Sequence Changes at a Minibinder Interface

The target is a DUF6916 domain-containing protein from Maricaulis.

Target sequence: MKKTDQLTAQDFQALVGATFQLAHKPVSLDSVDIREAPTPEHRAPASITFVADEEIDVDHGTHLLSHPELGDHLLHIHRVNGGDKPTYELIIG

Starting minibinder sequence: MSEEEFEERKREAYRNFSELLQRFNEGEISKEEFRRLFEEIIREFEEILPELNEEQRKTAIDVIFALDFAFEKHENAR

This is the structural model for those sequences.
Amino acid sequence: MKKTDQLTAQDFQALVGATFQLAHKPVSLDSVDIREAPTPEHRAPASITFVADEEIDVDHGTHLLSHPELGDHLLHIHRVNGGDKPTYELIIG
Amino acid sequence: MSEEEFEERKREAYRNFSELLQRFNEGEISKEEFRRLFEEIIREFEEILPELNEEQRKTAIDVIFALDFAFEKHENAR
């Protein structure tokens, strides 16, 4: 499994539609938006969106994100606007 | 810069962006104010660049690109 700083947008893109655990609560990976890296030496920026059935008590900050394929990672995740369901964004940079 | 301090500065930049985004999404600030305050977050983060080693500076630039992308995505969504 990769270290947290080695995760890429492509790792998540392969898992769109899968169930993850955010702070030990289920969320679905809804979308991955990727921008081409400005130079080849830099990591491609990405915005990764998760949707939950119920509000998850995650304030802005570092939270545990888990999936069997990727392992456990402490990542900055915040609430965003997203239709009818609670929606959360992970920024990769 | 020490790794502990660099990690704290990254967390602070992300936290400040998240709080700013919440204010924008709740209608507390305009699109123009969202942009102005976002630019302040970036400027504050950029102030540490001279204190960073090569590896840290590369990572900091990646953080700036990621925040810029997220900002543009949310600014254009409203």

Every structure and binding outcome described here comes from computational prediction rather than measurement.

Each trial modifies the best design so far, called the template. The first combines R15T in binder helix 1 with D62H and F65Y in helix 3. R15 grazes target H76, D62 hydrogen-bonds to target H42 and the R43 backbone, and F65 rests against target P38 and H42. The variant is predicted to bind much less strongly than the template. T15 remains peripheral, H62 keeps its packing but loses the hydrogen bonds, and Y65 retains only P38. A looser hold on this target loop may explain the loss.

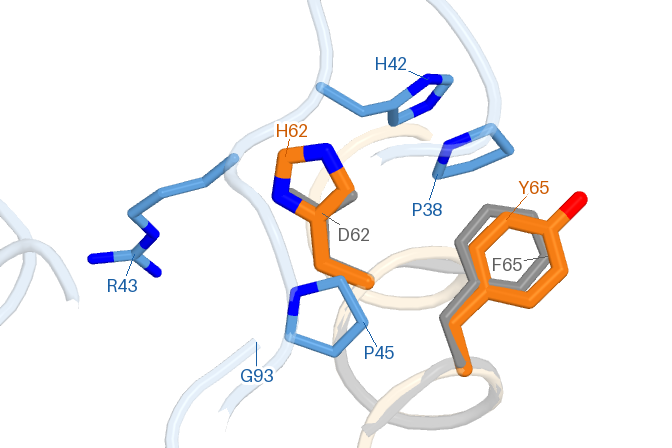
D62H and F65Y near target P38, H42 and R43, with old side chains gray, new ones orange and target residues blue. Dashes in these pictures mark polar contacts in a single prediction; only those that persist from model to model count as bonds in the text.

The second trial introduces D62N, F65N and A66G. Positions 62 and 65 face that same loop, while A66 lightly touches target P45, I91, I92 and G93. Together, the mutations produce a predicted gain in binding, and the variant becomes the template. N62 preserves aspartate's hydrogen bonds without its charge, N65 makes little contact, and binder F69 now reaches target S47. Smaller side chains may let helix 3 settle more comfortably against the target.

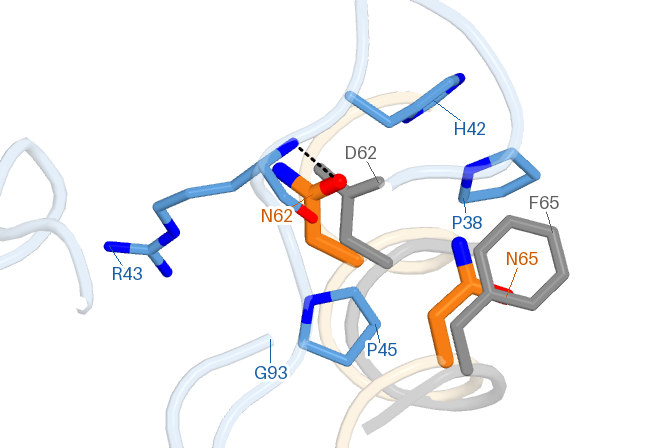
D62N and F65N beside target P38, H42, R43 and G93.

R15P, I61L and F69I come next. R15 skims target H76, I61 leans on target H42, and F69 covers a patch formed by target D33, I34, R35, P45, A46 and S47. Modelling suggests far poorer binding. No reliable bound arrangement emerges, so the cause is uncertain. Proline lacks the backbone NH needed for helical hydrogen bonding, and isoleucine offers less surface than an aromatic ring; either could be damaging.

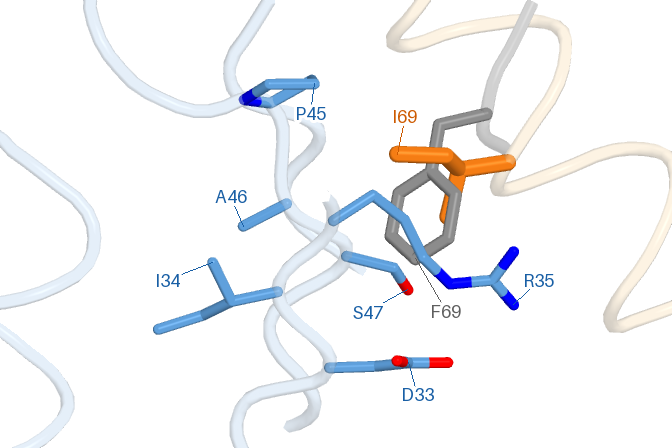
F69I and target D33, I34, R35, P45, A46 and S47.

Trial 4 pairs V63A with N65Q. Both original residues are marginal, V63 near target G93 and N65 near target P38 and P45. The variant is expected to bind about as strongly as the template, which is retained. The longer Q65 reaches P38, A63 stays marginal, and binder N62 loses its hydrogen bond to the target R43 backbone. These small changes may offset one another.

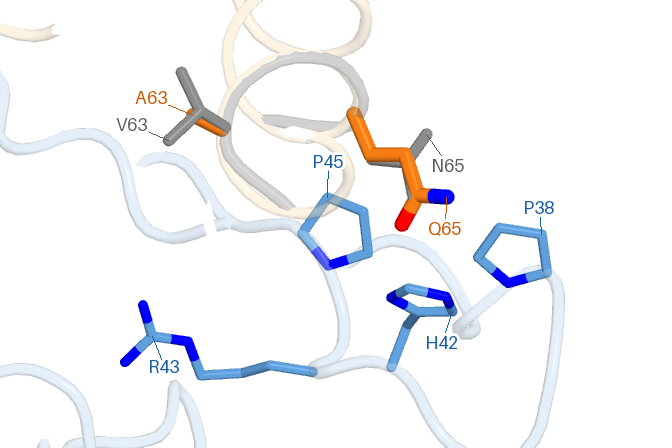
N65Q and V63A near target P38, H42, R43 and P45.

In helix 1, Y14F and E19I replace a tyrosine lying against target H76 and a glutamate that scarcely reaches target H60. The pair brings a computed gain in binding and is carried forward. F14 contacts both H76 and target I91, I19 packs against H60, and binder S18 shifts its hydrogen bond from target H78 to H60. A nonpolar side chain at 19 plausibly covers the histidine ring better than a charged one that prefers water.

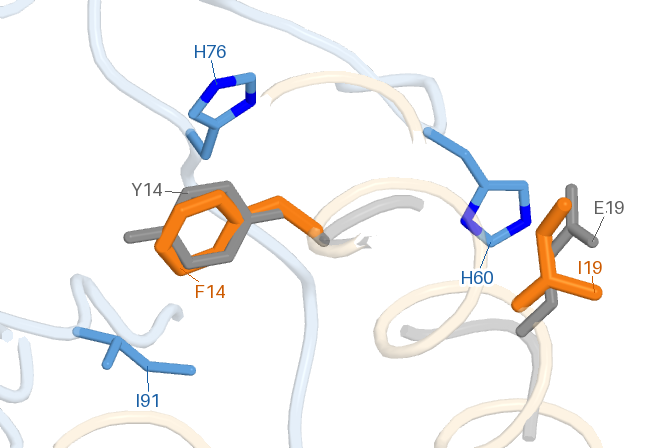
Y14F and E19I with target H60, H76 and I91.

Trial 6 combines F14Y with K58I. F14 sits against target H76 and I91, while K58 touches target H42 and hydrogen-bonds to the E41 backbone. The prediction suggests essentially unchanged binding, so the template stands. Y14 keeps both contacts, whereas I58 largely withdraws from the loop. Either ring seems acceptable at 14, and the K58 hydrogen bond appears dispensable. This points indirectly to I19 as the source of the preceding gain.

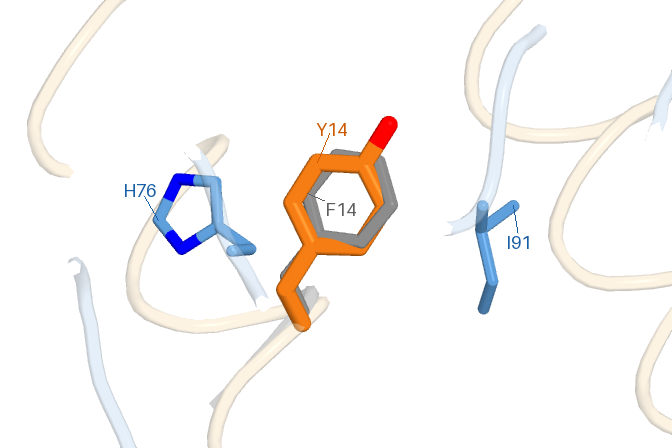
F14Y beside target H76 and I91.

F69W and K73S alter neighboring turns of helix 3. F69 occupies its patch around target P45, and K73 forms a salt bridge with target D33 and a hydrogen bond with target S47. Predicted binding is much weaker than for the template. W69 loses target I34, and S73 makes no lasting contact. Serine is too short to replace lysine and cannot pair with the charge of D33, although the bulkier ring may also contribute.

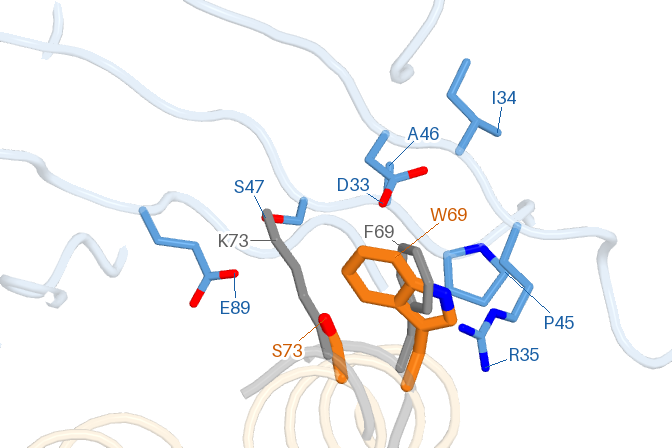
F69W and K73S with target D33, I34, R35, P45 and S47.

Trial 8 tests Q22R and G66S. Q22 lies against target H60 and hydrogen-bonds to it, while G66 passes close to target P45 and I91 through G93. Introduced into the template, they produce a large predicted loss. R22 keeps the packing without the hydrogen bond, and S66 has the same faint contacts as glycine. The missing bond may matter, or serine may crowd a close approach, though the contacts do not show this.

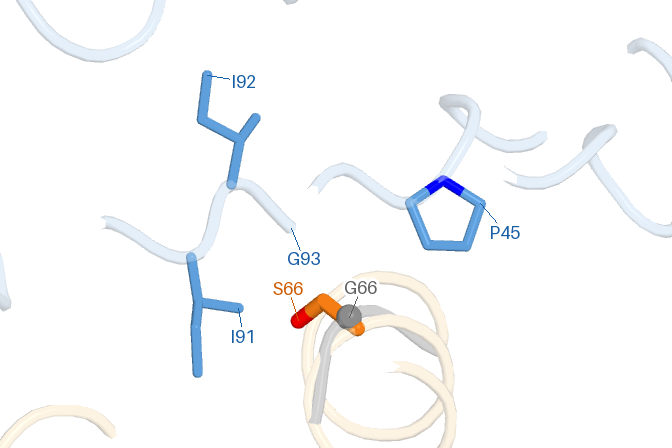
G66S near target P45, I91, I92 and G93.

The next combination is R11L and F69W. R11 rests on target H76, and F69 spans the patch from target D33 to S47. The calculation indicates far poorer binding. L11 leaves H76, while W69 gains a hydrogen bond to the D33 backbone but loses I34 and S47. Both tryptophan variants lose I34 and fare badly, suggesting that the larger ring fits this patch poorly, although neither tests it alone.

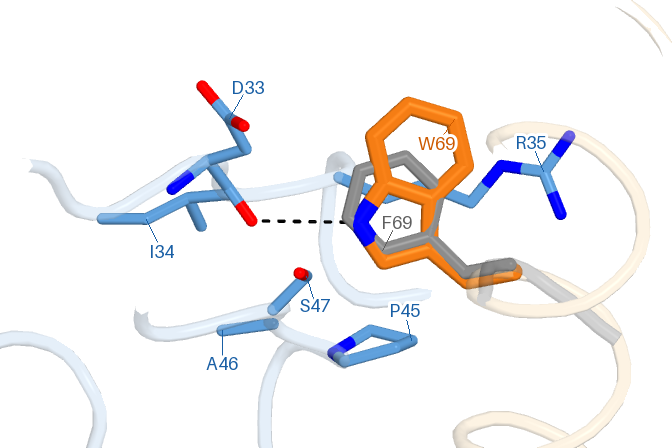
F69W against target D33, I34, R35, P45, A46 and S47.

N62Y and K73F replace an asparagine hydrogen-bonded to target H42 and the lysine that engages target D33 and S47. This variant is predicted to bind far less strongly than the template. Its placement on the target is too uncertain to assign contacts. Phenylalanine can supply neither of lysine's polar interactions, and tyrosine may be too bulky beside H42.

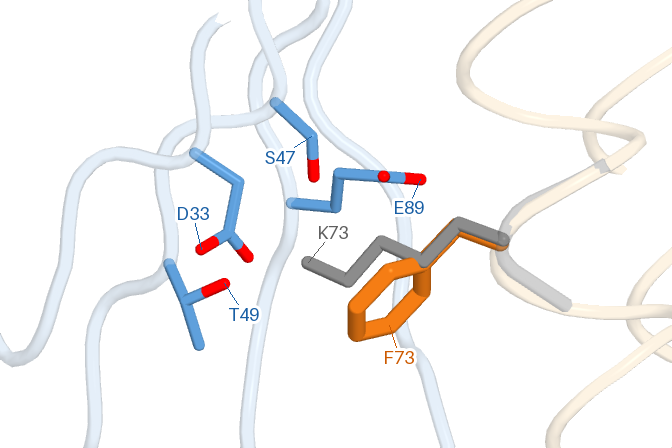
K73F near target D33, S47, T49 and E89, with the variant laid onto the template's pose.

Trial 11 makes R11K and L21Y. R11 contacts target H76, and L21 only brushes target H78, R79, V80 and E89. The mutations produce no appreciable change in predicted binding and are not kept. Y21 packs against H78 and V80 and hydrogen-bonds to the target N81 backbone, but K11 moves off H76. The effects may cancel, or neither may matter much; added contacts need not improve a design.

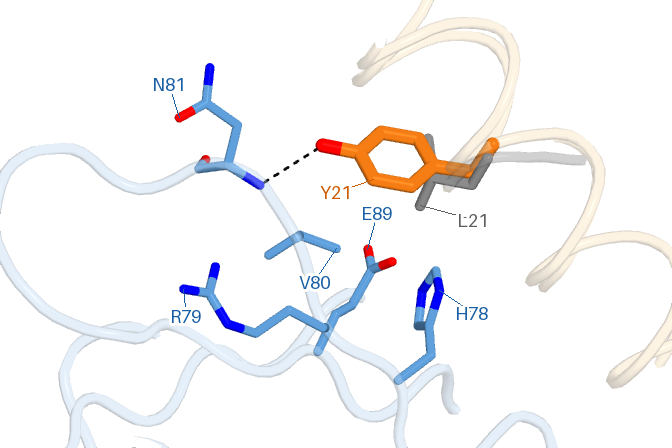
L21Y beside target H78, V80 and N81.

N25Y and K73R follow. N25 hydrogen-bonds to target N81, and K73 pairs with target D33 and S47. Modelling points to poorer binding. Y25 gains packing against target V80 but gives up the hydrogen bond. R73 preserves lysine's interactions and adds a salt bridge to target E89, while binder F69 slips off S47. The lost polar contact at 25, or disturbance from the larger arginine, could outweigh the extra charge pair.

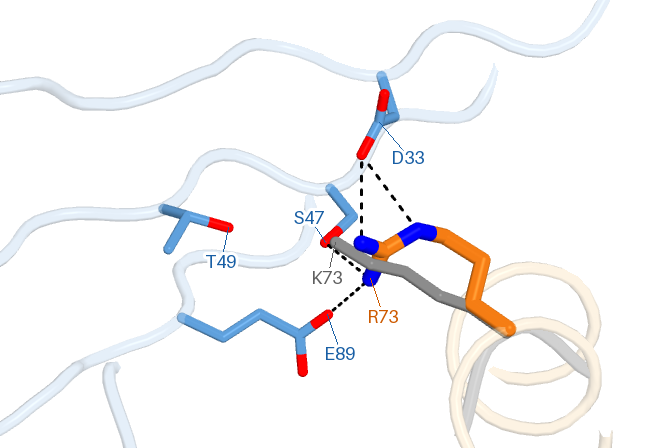
K73R with target D33, S47, T49 and E89.

Trial 13 combines S18E and L67I. S18 sits against target H60 and H78, hydrogen-bonding to the former, while L67 just reaches target I91. The variant is expected to bind less strongly than the template. E18 keeps only H78, and binder R15 and Q22 also lose interactions with H60; I67 remains peripheral. Glutamate may be too large for serine's place, although the β-branched isoleucine could also unsettle helix 3.

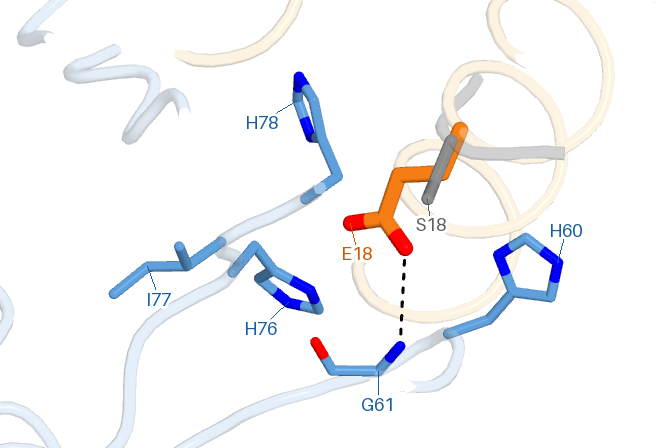
S18E near target H60, H76 and H78.

R11S and N25Q lie toward opposite ends of helix 1, where R11 leans on target H76 and N25 hydrogen-bonds to target N81. Introducing them yields a predicted gain in binding, and this variant becomes the template. S11 hydrogen-bonds to H76. Q25 packs against target V80 and N81 and forms hydrogen bonds involving both its own backbone and that of N81. Glutamine's extra methylene probably adds reach while preserving the amide, but the credit cannot be divided between the mutations.

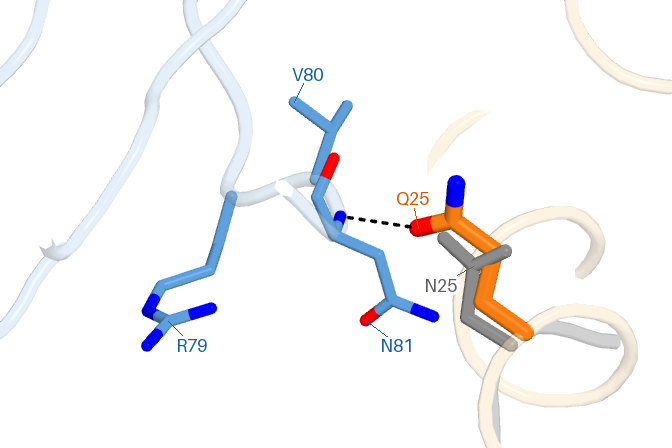
N25Q beside target R79, V80 and N81.

Trial 15 introduces L21D and Q22D. L21 lightly touches target H78, V80 and E89, and Q22 hydrogen-bonds to target H60. The computed result is poorer binding. D21 gains a hydrogen bond to H78, but D22 loses the one to H60, and binder H74 no longer packs against V80 and E89. Aspartate may be too short at 22, and its charge at 21 may be unwelcome near the nonpolar V80 and acidic E89.

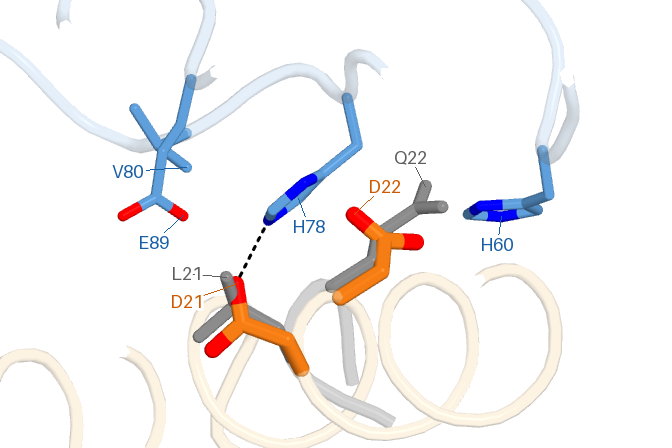
L21D and Q22D with target H60, H78, V80 and E89.

N62D and N65F restore two starting residues. In this template, N62 rests against target H42 and G93, and N65 hardly touches target P38 and P45. The variant is predicted to bind about as strongly as the template, which stays in place. D62 hydrogen-bonds to H42 and the target R43 backbone, and F65 covers P38, H42 and P45. Since undoing these mutations costs little, A66G is the likeliest source of the second trial's gain, though the background has since changed.

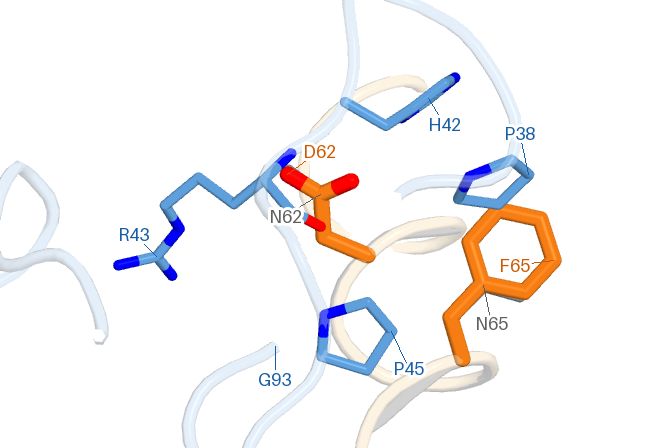
N62D and N65F beside target P38, H42, R43 and P45.

Trial 17 pairs F17W with L67I. F17 bridges target H78 and I91, and L67 grazes I91. The mutations produce a loss in predicted binding. W17 keeps I91 but loses H78, and I67 stays marginal, while new salt bridges join binder D68 to target R35 and binder K73 to target E89. The larger ring may fit less well, but L67I also accompanied an earlier loss and could share responsibility.

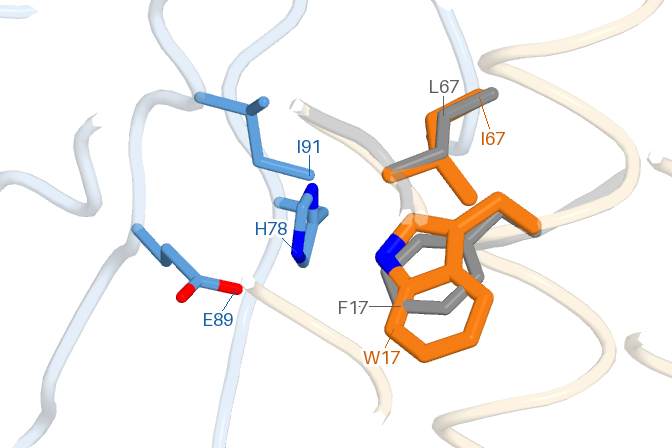
F17W and L67I near target H78, E89 and I91.

S11M, F69L and E72K alter the serine hydrogen-bonded to target H76, the ring on the patch around target P45, and a glutamate salt-bridged to target R35. The prediction again suggests poorer binding. M11 leaves H76, L69 contacts only R35, P45 and A46, and K72 finds no stable partner. Leucine covers less of the patch and lysine would repel R35, so each mutation offers a plausible cause.

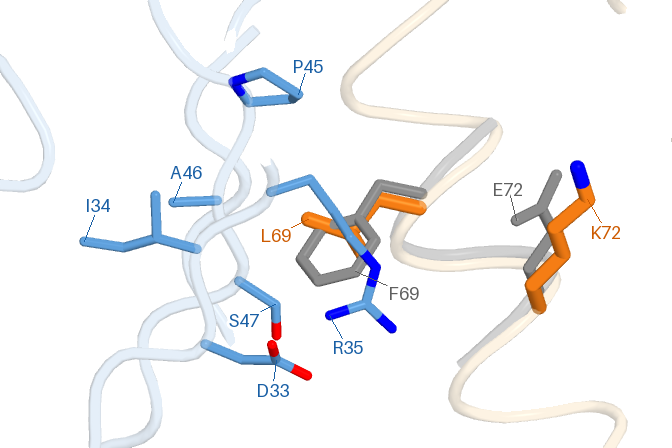
F69L and E72K with target D33, R35, P45 and A46.

The best design overall comes from trial 14 and carries R11S, Y14F, E19I, N25Q, D62N, F65N and A66G. It has a confidently modelled interface and is predicted to bind far better than the starting design.

Final sequence: MSEEEFEERKSEAFRNFSILLQRFQEGEISKEEFRRLFEEIIREFEEILPELNEEQRKTAINVINGLDFAFEKHENAR

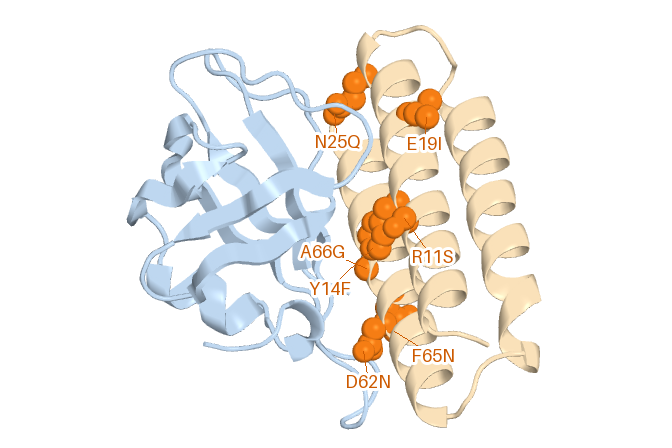
The final complex, with the target pale blue, the binder pale orange and side chains that differ from the start as orange spheres.

For this target, the predictions favor two helices that combine fitted aromatic rings with well-placed polar groups, although no mutation was tested alone. On binder helix 1, they favor phenylalanine or tyrosine at 14 and phenylalanine at 17, against target H76, H78 and I91. Small S18, nonpolar I19 and the Q22 amide surround target H60, while S11 and Q25 hydrogen-bond to target H76 and N81.

On binder helix 3, they favor F69 on the patch around target I34 and P45, with E72 opposite target R35, K73 opposite target D33, and H74 hydrogen-bonded to target E89. Glycine appears preferable at 66, asparagine or aspartate suits 62, and positions 58 and 65 seem more tolerant. The changes to avoid, judging from the variants with weaker predicted binding, are replacing F69, enlarging 17, 18 or 66, placing a ring at 62, putting proline in helix 1, and removing the Q22 hydrogen bond or the charge pairs at 72 and 73.